User: An arginine on this NIPSNAP domain-containing protein from Pseudomonadota sits between two heavy-chain loops of an antibody Fv. What surrounds it?

Target: MYVEERMYRLKPGTAADYLKCYENEGMKIQLKHLPHMVGYYFTEVGTLNMVVHMWAYESLDQRERCRAAMYADPAWNAYLEKSRGFLETQETRMMKCAPFFVERLKKMLAAVA

Starting Fv: VH: EVQLVESGGGLVQPKGSLKLSCAASGFTFSNLPMNWVRQAPGKGLEWVARIWDKLDGGVTYYADSVKDRFTISRDDSQSMLYLQMNNLKTEDTAMYYCVRQAFDYWGQGTSVTVSS VL: DIQMTQSPASLSASVGETVTITCRASGNIYNILAWFQQKQGKSPQLLVYNADNLLDGVPSRFSGSGSGTQYSLKINSLQPEDFGSYYCQHFGYKSATFGGGTKLEIK

This is the structural model for those sequences.
Amino acid sequence: MYVEERMYRLKPGTAADYLKCYENEGMKIQLKHLPHMVGYYFTEVGTLNMVVHMWAYESLDQRERCRAAMYADPAWNAYLEKSRGFLETQETRMMKCAPFFVERLKKMLAAVA
Amino acid sequence: EVQLVESGGGLVQPKGSLKLSCAASGFTFSNLPMNWVRQAPGKGLEWVARIWDKLDGGVTYYADSVKDRFTISRDDSQSMLYLQMNNLKTEDTAMYYCVRQAFDYWGQGTSVTVSS
Amino acid sequence: DIQMTQSPASLSASVGETVTITCRASGNIYNILAWFQQKQGKSPQLLVYNADNLLDGVPSRFSGSGSGTQYSLKINSLQPEDFGSYYCQHFGYKSATFGGGTKLEIK
Repeated sequence: MYVEERMYRLKPGTAADYLKCYENEGMKIQLKHLPHMVGYYFTEVGTLNMVVHMWAYESLDQRERCRAAMYADPAWNAYLEKSRGFLETQETRMMKCAPFFVERLKKMLAAVA
Repeated sequence: EVQLVESGGGLVQPKGSLKLSCAASGFTFSNLPMNWVRQAPGKGLEWVARIWDKLDGGVTYYADSVKDRFTISRDDSQSMLYLQMNNLKTEDTAMYYCVRQAFDYWGQGTSVTVSS
Repeated sequence: DIQMTQSPASLSASVGETVTITCRASGNIYNILAWFQQKQGKSPQLLVYNADNLLDGVPSRFSGSGSGTQYSLKINSLQPEDFGSYYCQHFGYKSATFGGGTKLEIK
């Protein structure tokens, strides 16, 4: 099981507007294509103006296919046209779920589904 | 209103070079990936190249038929997409379309003829 | 490398008829398939994305279906404006592949 961590640095003062744009216009489209939202967070204290969100995948091939389907959706690209103006940078890292957390994560994701 | 306007097509000899341009307007060009697609006379559509947006690293991909001969690039400050075509062959003769990801908006095309 | 085989290569039909165009992929494409219409002398226009999602503004007489390696575009009650060429397309992260096309002629 893989977890992708995506980290956005936002323009100062825009995190609330970004999150509202995502909730209203992007989240439903993204959940249609990506299998498991693990978390979606923003910084309250420390390094300001950051959004961090995580997605779980069974394989790197699944990630590539799901993201391709997402970019093939015109609604997703319309959302990106609106939302990317909030971002200064984005980073991603692909992680493996620690062995002791695998079953806990699966239970958390099943409870939301 | 989304508009994509290609230019720079024309007649060129084999092994020659040509640079195509696409002027984009009516949307935030820098936020989206862009593609080139071509169509030879009387033939079907062929995807040529893609350039991802800056936030996704500006990564480029090419069809095998044009790899190492063509270079896709973008100027986000001017909302311009480019296709540098080198070592042209007669089979590169086609109408070339500028296309927005997810292929929902296409330009009108610019014609390229590679002939002796 | 996914190859797309589209059939038929050409098709003649009358206004009011229902037609089906098919597209076969050389491997599983997980419903990442689009359909385009191209009228003569014009740029292609997207009709369907991700196999069965109709783009806003496309008439409801168009529908896409399929899964795995086999996909279809159905046009119910053909209208005069529906004639032209139709293409399927698979979208991948690193590339895209079009089918060979179907020329639809209205009698």

Advisor: That arginine, R84, forms salt bridges with heavy-chain D53 and D56. Nearby, the heavy chain meets target Y71, E81 and Q90, while the light chain covers the stretch from E64 to P74. All structures and binding outcomes here are predictions, with no measurements behind them.

Numbering is sequential along each chain, and residues without a chain label belong to the target. Each variant is compared with the template, the best design so far.

User: Briefly: heavy-chain W52->F + L55->Q and binding?

Advisor: No appreciable predicted effect, so the template stays. Phenylalanine keeps the tryptophan's contact with Y71. Glutamine loses T89 but retains R84, L87 and the backbone hydrogen bond to Q90, which may explain the tolerance.

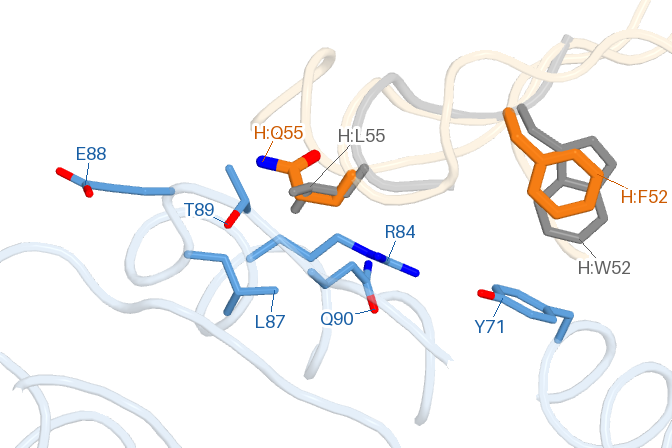
Heavy-chain W52->F + L55->Q near Y71, R84 and Q90, with old side chains gray, new ones orange and target residues blue. Throughout, dashed lines are the polar contacts of just the one model drawn; the text follows the consensus of the predictions, so the two can differ.

User: In the model, does heavy-chain W52->M + light-chain I32->F tighten or loosen the complex?

Advisor: It loosens the modelled complex greatly. The tryptophan rests against Y71 and the isoleucine against R65 and A69, but the variant cannot be placed reliably, so contacts offer no explanation.

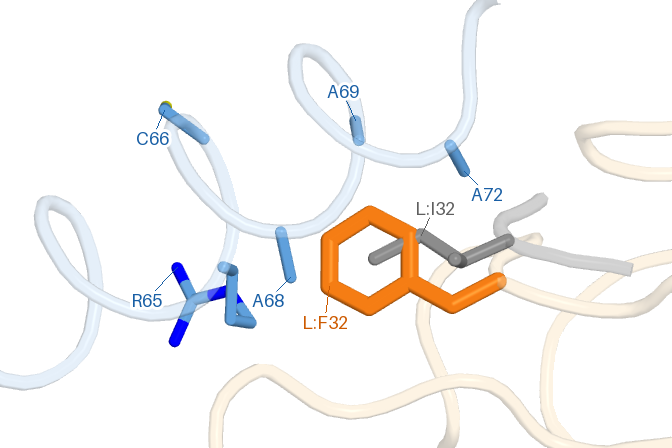
Light-chain I32->F near R65, A68 and A69.

User: Any binding penalty from heavy-chain D56->Y + D104->W?

Advisor: Yes, a large predicted penalty. Tyrosine hydrogen-bonds to R67 and Y71 but gives up the R84 salt bridge and the Q90 bond. Tryptophan loses its predecessor's contact with P74. Either loss could matter.

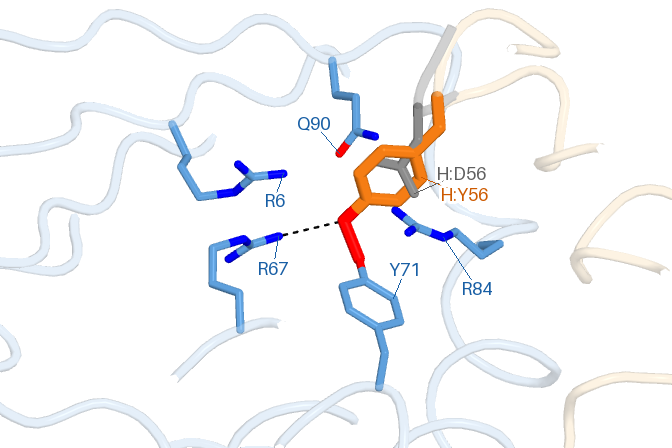
Heavy-chain D56->Y near R67, Y71, R84 and Q90.

User: Does heavy-chain L55->H + light-chain Y30->S bring stronger binding than the template's?

Advisor: No, predicted binding weakens sharply. Histidine keeps R84 and the backbone bond but no longer nestles against L87, T89 and Q90. Serine replaces ring packing against R65 with a hydrogen bond. Both plausibly bury less surface.

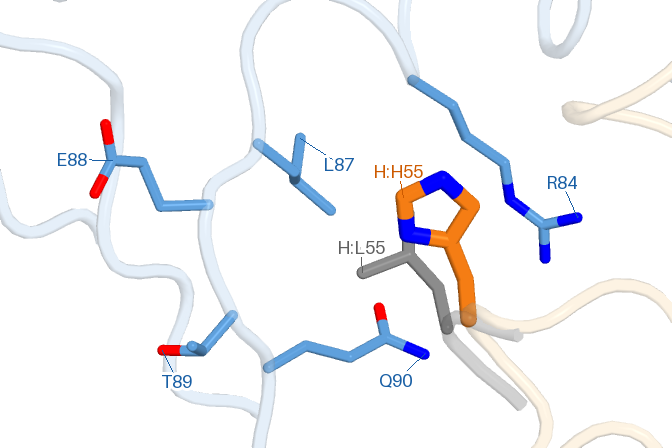
Heavy-chain L55->H near R84, L87, T89 and Q90.

User: Does heavy-chain N31->E + light-chain Y30->L weaken binding?

Advisor: Yes, greatly, in the prediction. Glutamate hydrogen-bonds to the backbone of G85 instead of E81, while leucine still meets R65. Placing an acid near E81 may cause repulsion.

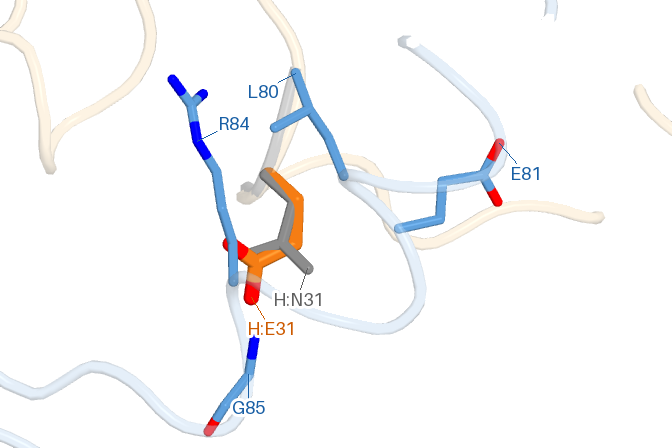
Heavy-chain N31->E near E81, R84 and G85.

User: Briefly: heavy-chain N31->R + light-chain Y49->F and binding?

Advisor: Predicted binding improves, and this becomes the template. Arginine keeps the asparagine's hydrogen bonds and also lies against E81, where positive charge should suit. Phenylalanine covers D73 and P74 as tyrosine does. Neither mutation can be credited alone.

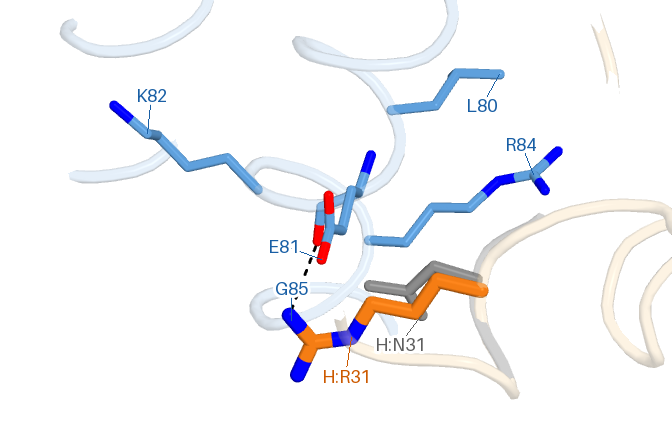
Heavy-chain N31->R near E81 and R84.

User: Does heavy-chain L32->Y + light-chain F49->K tighten or loosen the complex?

Advisor: The modelled complex is far looser. In the template, leucine touches N77 and E81, and phenylalanine covers D73 and P74. The variant has no trustworthy structure, so the cause stays open.

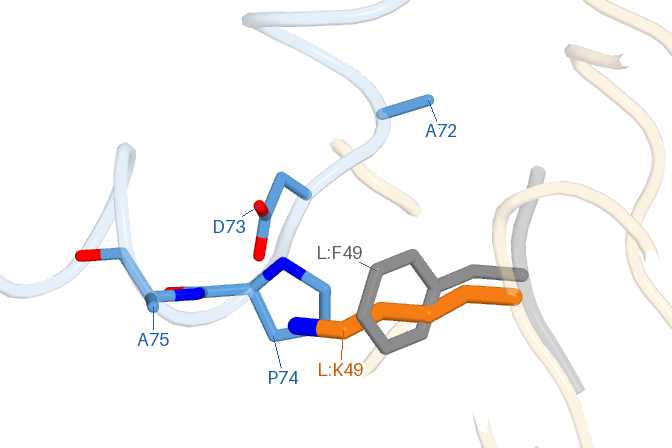
Light-chain F49->K near D73 and P74, with the variant laid onto the template's pose.

User: Any penalty from heavy-chain D53->N + L55->V?

Advisor: Yes, a predicted penalty. Neutral asparagine loses the R84 salt bridge, and the shorter valine reaches only Q90. Heavy-chain R31 also loses its backbone bond to R84, suggesting a poorer grip around that arginine.

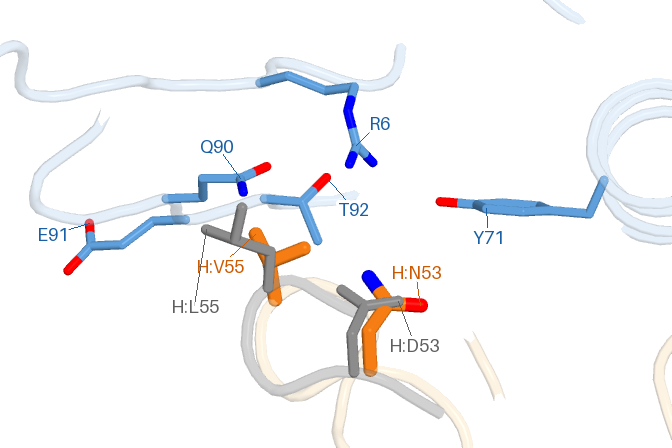
Heavy-chain D53->N + L55->V near Y71 and Q90, with the old binder laid onto the new pose.

User: Does heavy-chain T28->K + W52->Y bring stronger binding?

Advisor: Yes, stronger binding is predicted, and both mutations enter the template. Lysine preserves threonine's contacts with E81 and may add charge attraction. Tyrosine has no stable hold on Y71 or any other target residue, while heavy-chain Q101 gains contacts with Y71 and N77. The source of the gain is unclear.

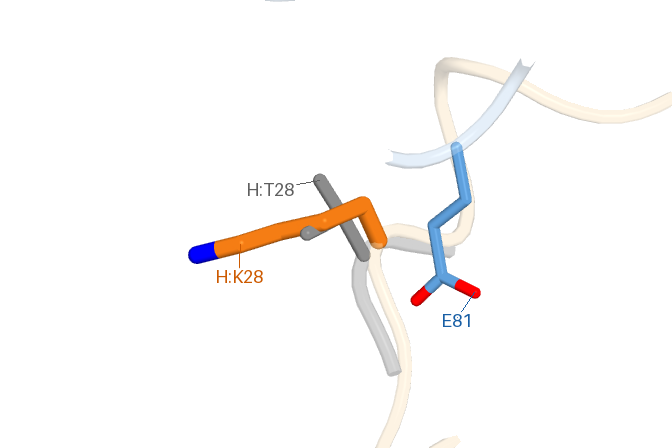
Heavy-chain T28->K beside E81.

User: Does heavy-chain D53->Y + light-chain F91->L weaken binding?

Advisor: Yes, predicted binding falls steeply. Tyrosine hydrogen-bonds to R84 but cannot form the salt bridge. Leucine keeps only A72 from the patch of A68, Y71 and A72 that phenylalanine covers.

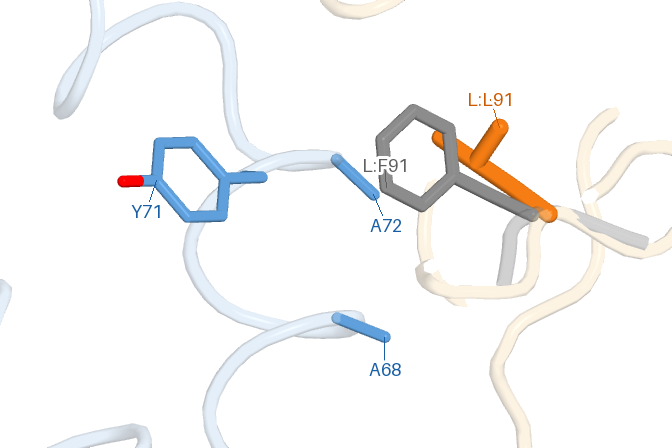
Light-chain F91->L near A68, Y71 and A72.

User: Briefly: heavy-chain A102->L + light-chain F91->Y and binding?

Advisor: It is severely impaired in the model. Leucine trades P74 for Y71, and tyrosine loses A68 and Y71. Neighbouring contacts disappear too, suggesting little room for added bulk against this helix.

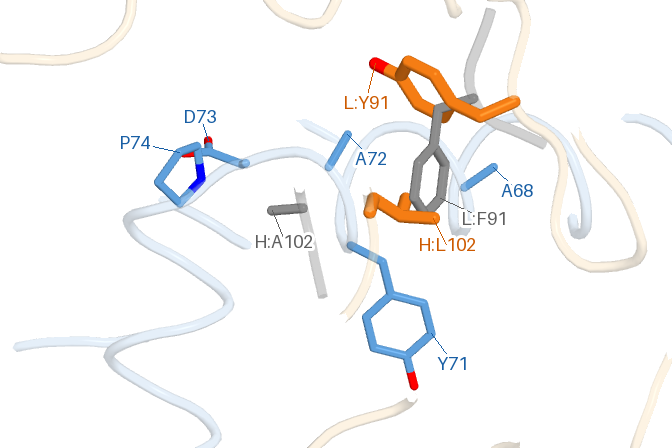
Heavy-chain A102->L + light-chain F91->Y near A68, Y71, A72 and P74.

User: Does heavy-chain K28->N + L32->I tighten or loosen the complex?

Advisor: It loosens the computed complex. Isoleucine keeps N77 and E81, but asparagine lacks lysine's charge and backbone bond to E81. Heavy-chain R31 also loses its bond to E81, so changes around that glutamate may be responsible.

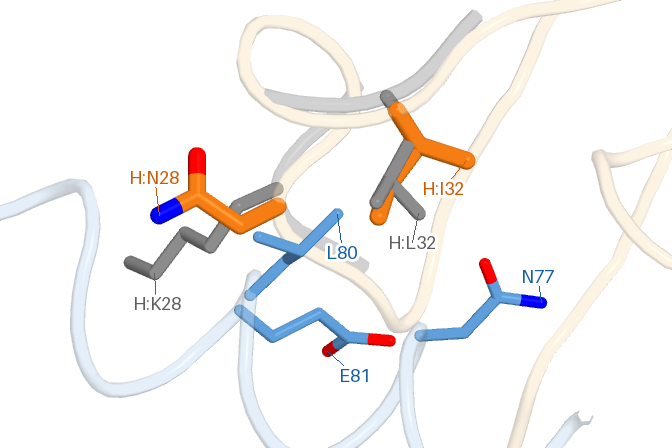
Heavy-chain K28->N + L32->I near N77, L80 and E81.

User: Any penalty from heavy-chain R31->D + light-chain K94->N?

Advisor: Yes, a large one is predicted. Aspartate keeps R84 but lets go of E81, and asparagine forfeits lysine's salt bridge with E64. Each removes a positive charge beside a target acid, a plausible cost.

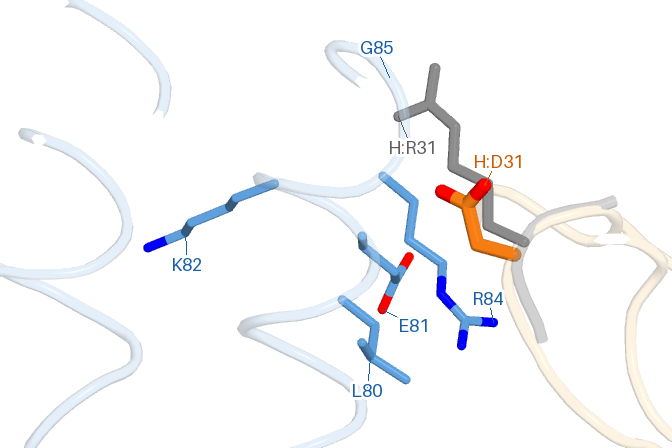
Heavy-chain R31->D near E81 and R84.

User: Does heavy-chain P33->T + L55->I bring stronger binding?

Advisor: No, predicted binding roughly matches the template, which stays. Proline only grazes R84, and threonine only grazes Y71. Isoleucine loses T89 and the backbone bond to Q90 yet still fits against R84, L87 and Q90, which apparently suffices.

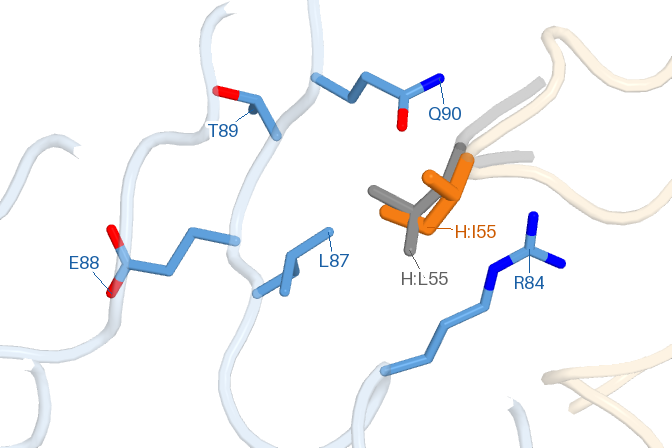
Heavy-chain L55->I near R84, L87 and Q90.

User: Does heavy-chain L55->E + Q101->F weaken binding?

Advisor: Yes, it does in the model. Glutamate keeps R84 and the backbone bond but loses leucine's other packing. Phenylalanine retains Y71 without N77. Heavy-chain D56 also loses its bonds to Y71 and Q90, so part of the cost may be indirect.

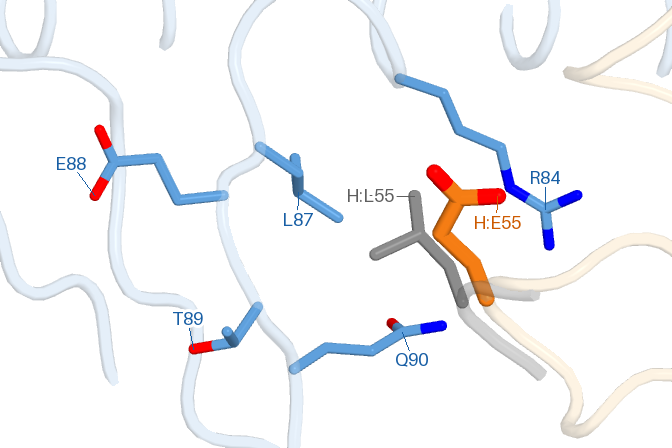
Heavy-chain L55->E near R84, L87 and Q90.

User: Briefly: heavy-chain L55->I + light-chain F91->D and binding?

Advisor: Predicted binding is impaired. Isoleucine retains most of leucine's contacts, whereas aspartate merely brushes A68 and leaves Y71 and A72. Since the isoleucine is tolerated in another pairing, losing the ring is the likelier cause.

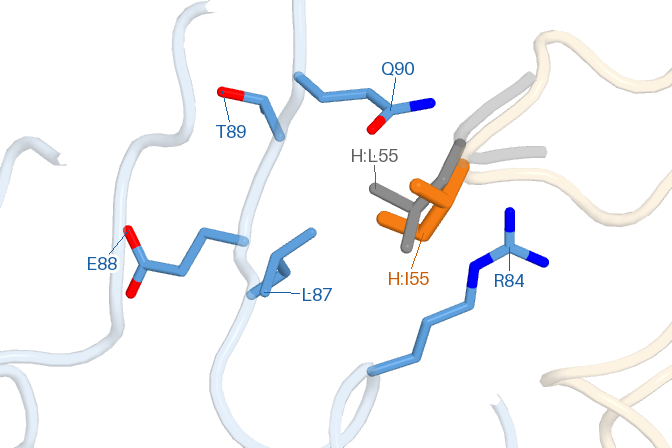
Heavy-chain L55->I near R84, L87, T89 and Q90.

User: Does heavy-chain S30->E + Q101->L tighten or loosen the complex?

Advisor: It tightens the modelled complex and becomes the template. Neither serine nor glutamate makes lasting target contact. Leucine stays against Y71 and drops glutamine's bond to N77. A nonpolar neighbour may suit that ring, but the contacts alone do not explain the gain.

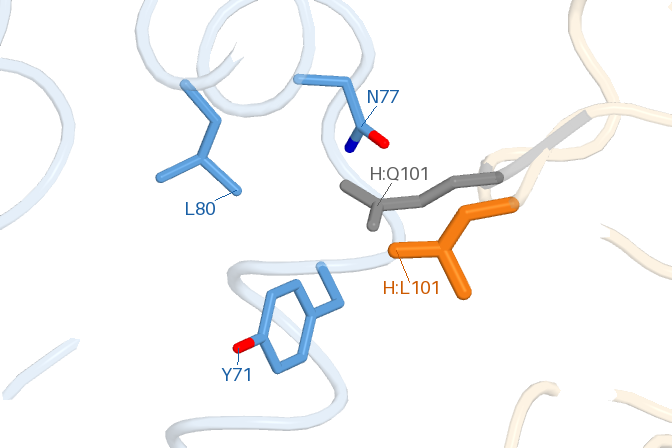
Heavy-chain Q101->L near Y71, N77 and L80.

User: Any penalty from light-chain F91->D + G92->A?

Advisor: Yes, a computed penalty. Aspartate abandons Y71 and A72 and just skims A68, while alanine, like glycine, makes only glancing contact. A charged group probably suits this largely nonpolar patch poorly.

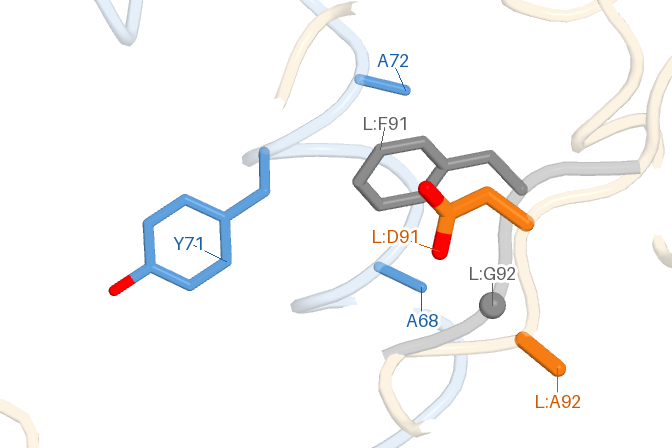
Light-chain F91->D + G92->A near A68, Y71 and A72.

User: Which design comes out best, and what does this target want?

Advisor: The best carries heavy-chain T28->K + S30->E + N31->R + W52->Y + Q101->L and light-chain Y49->F. It is predicted to bind far better than the starting Fv, with a confidently modelled interface.

Final Fv: VH: EVQLVESGGGLVQPKGSLKLSCAASGFKFERLPMNWVRQAPGKGLEWVARIYDKLDGGVTYYADSVKDRFTISRDDSQSMLYLQMNNLKTEDTAMYYCVRLAFDYWGQGTSVTVSS VL: DIQMTQSPASLSASVGETVTITCRASGNIYNILAWFQQKQGKSPQLLVFNADNLLDGVPSRFSGSGSGTQYSLKINSLQPEDFGSYYCQHFGYKSATFGGGTKLEIK

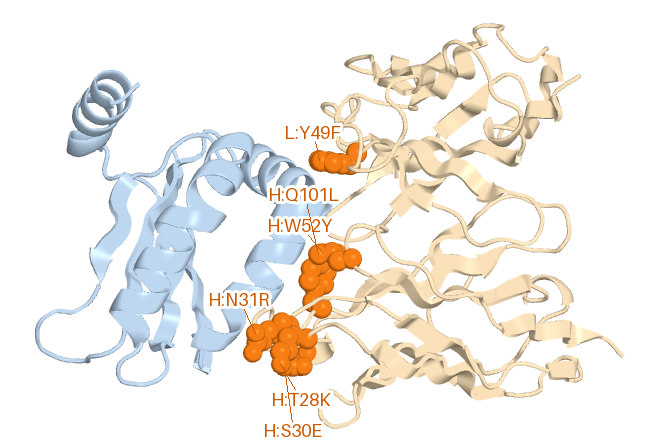
The whole final complex, with the target pale blue, the binder pale orange and side chains that differ from the start as orange spheres.

The predictions favor matching charges locally: aspartates at heavy-chain 53 and 56 for R84, and basic residues at heavy-chain 28 and 31 beside E81. Leucine at heavy-chain 55 spans R84, L87, T89 and Q90, with isoleucine and glutamine apparently tolerated.

From A68 to P74, they favor nonpolar side chains: phenylalanines at light-chain 49 and 91, leucine at heavy-chain 101 against Y71, and a small alanine at heavy-chain 102.

Because the mutations come in pairs, these preferences are inferences. With that caution, the predictions argue against acids at heavy-chain 31, breaking the R84 salt bridges, adding bulk at heavy-chain 102, and replacing light-chain F91, even with tyrosine.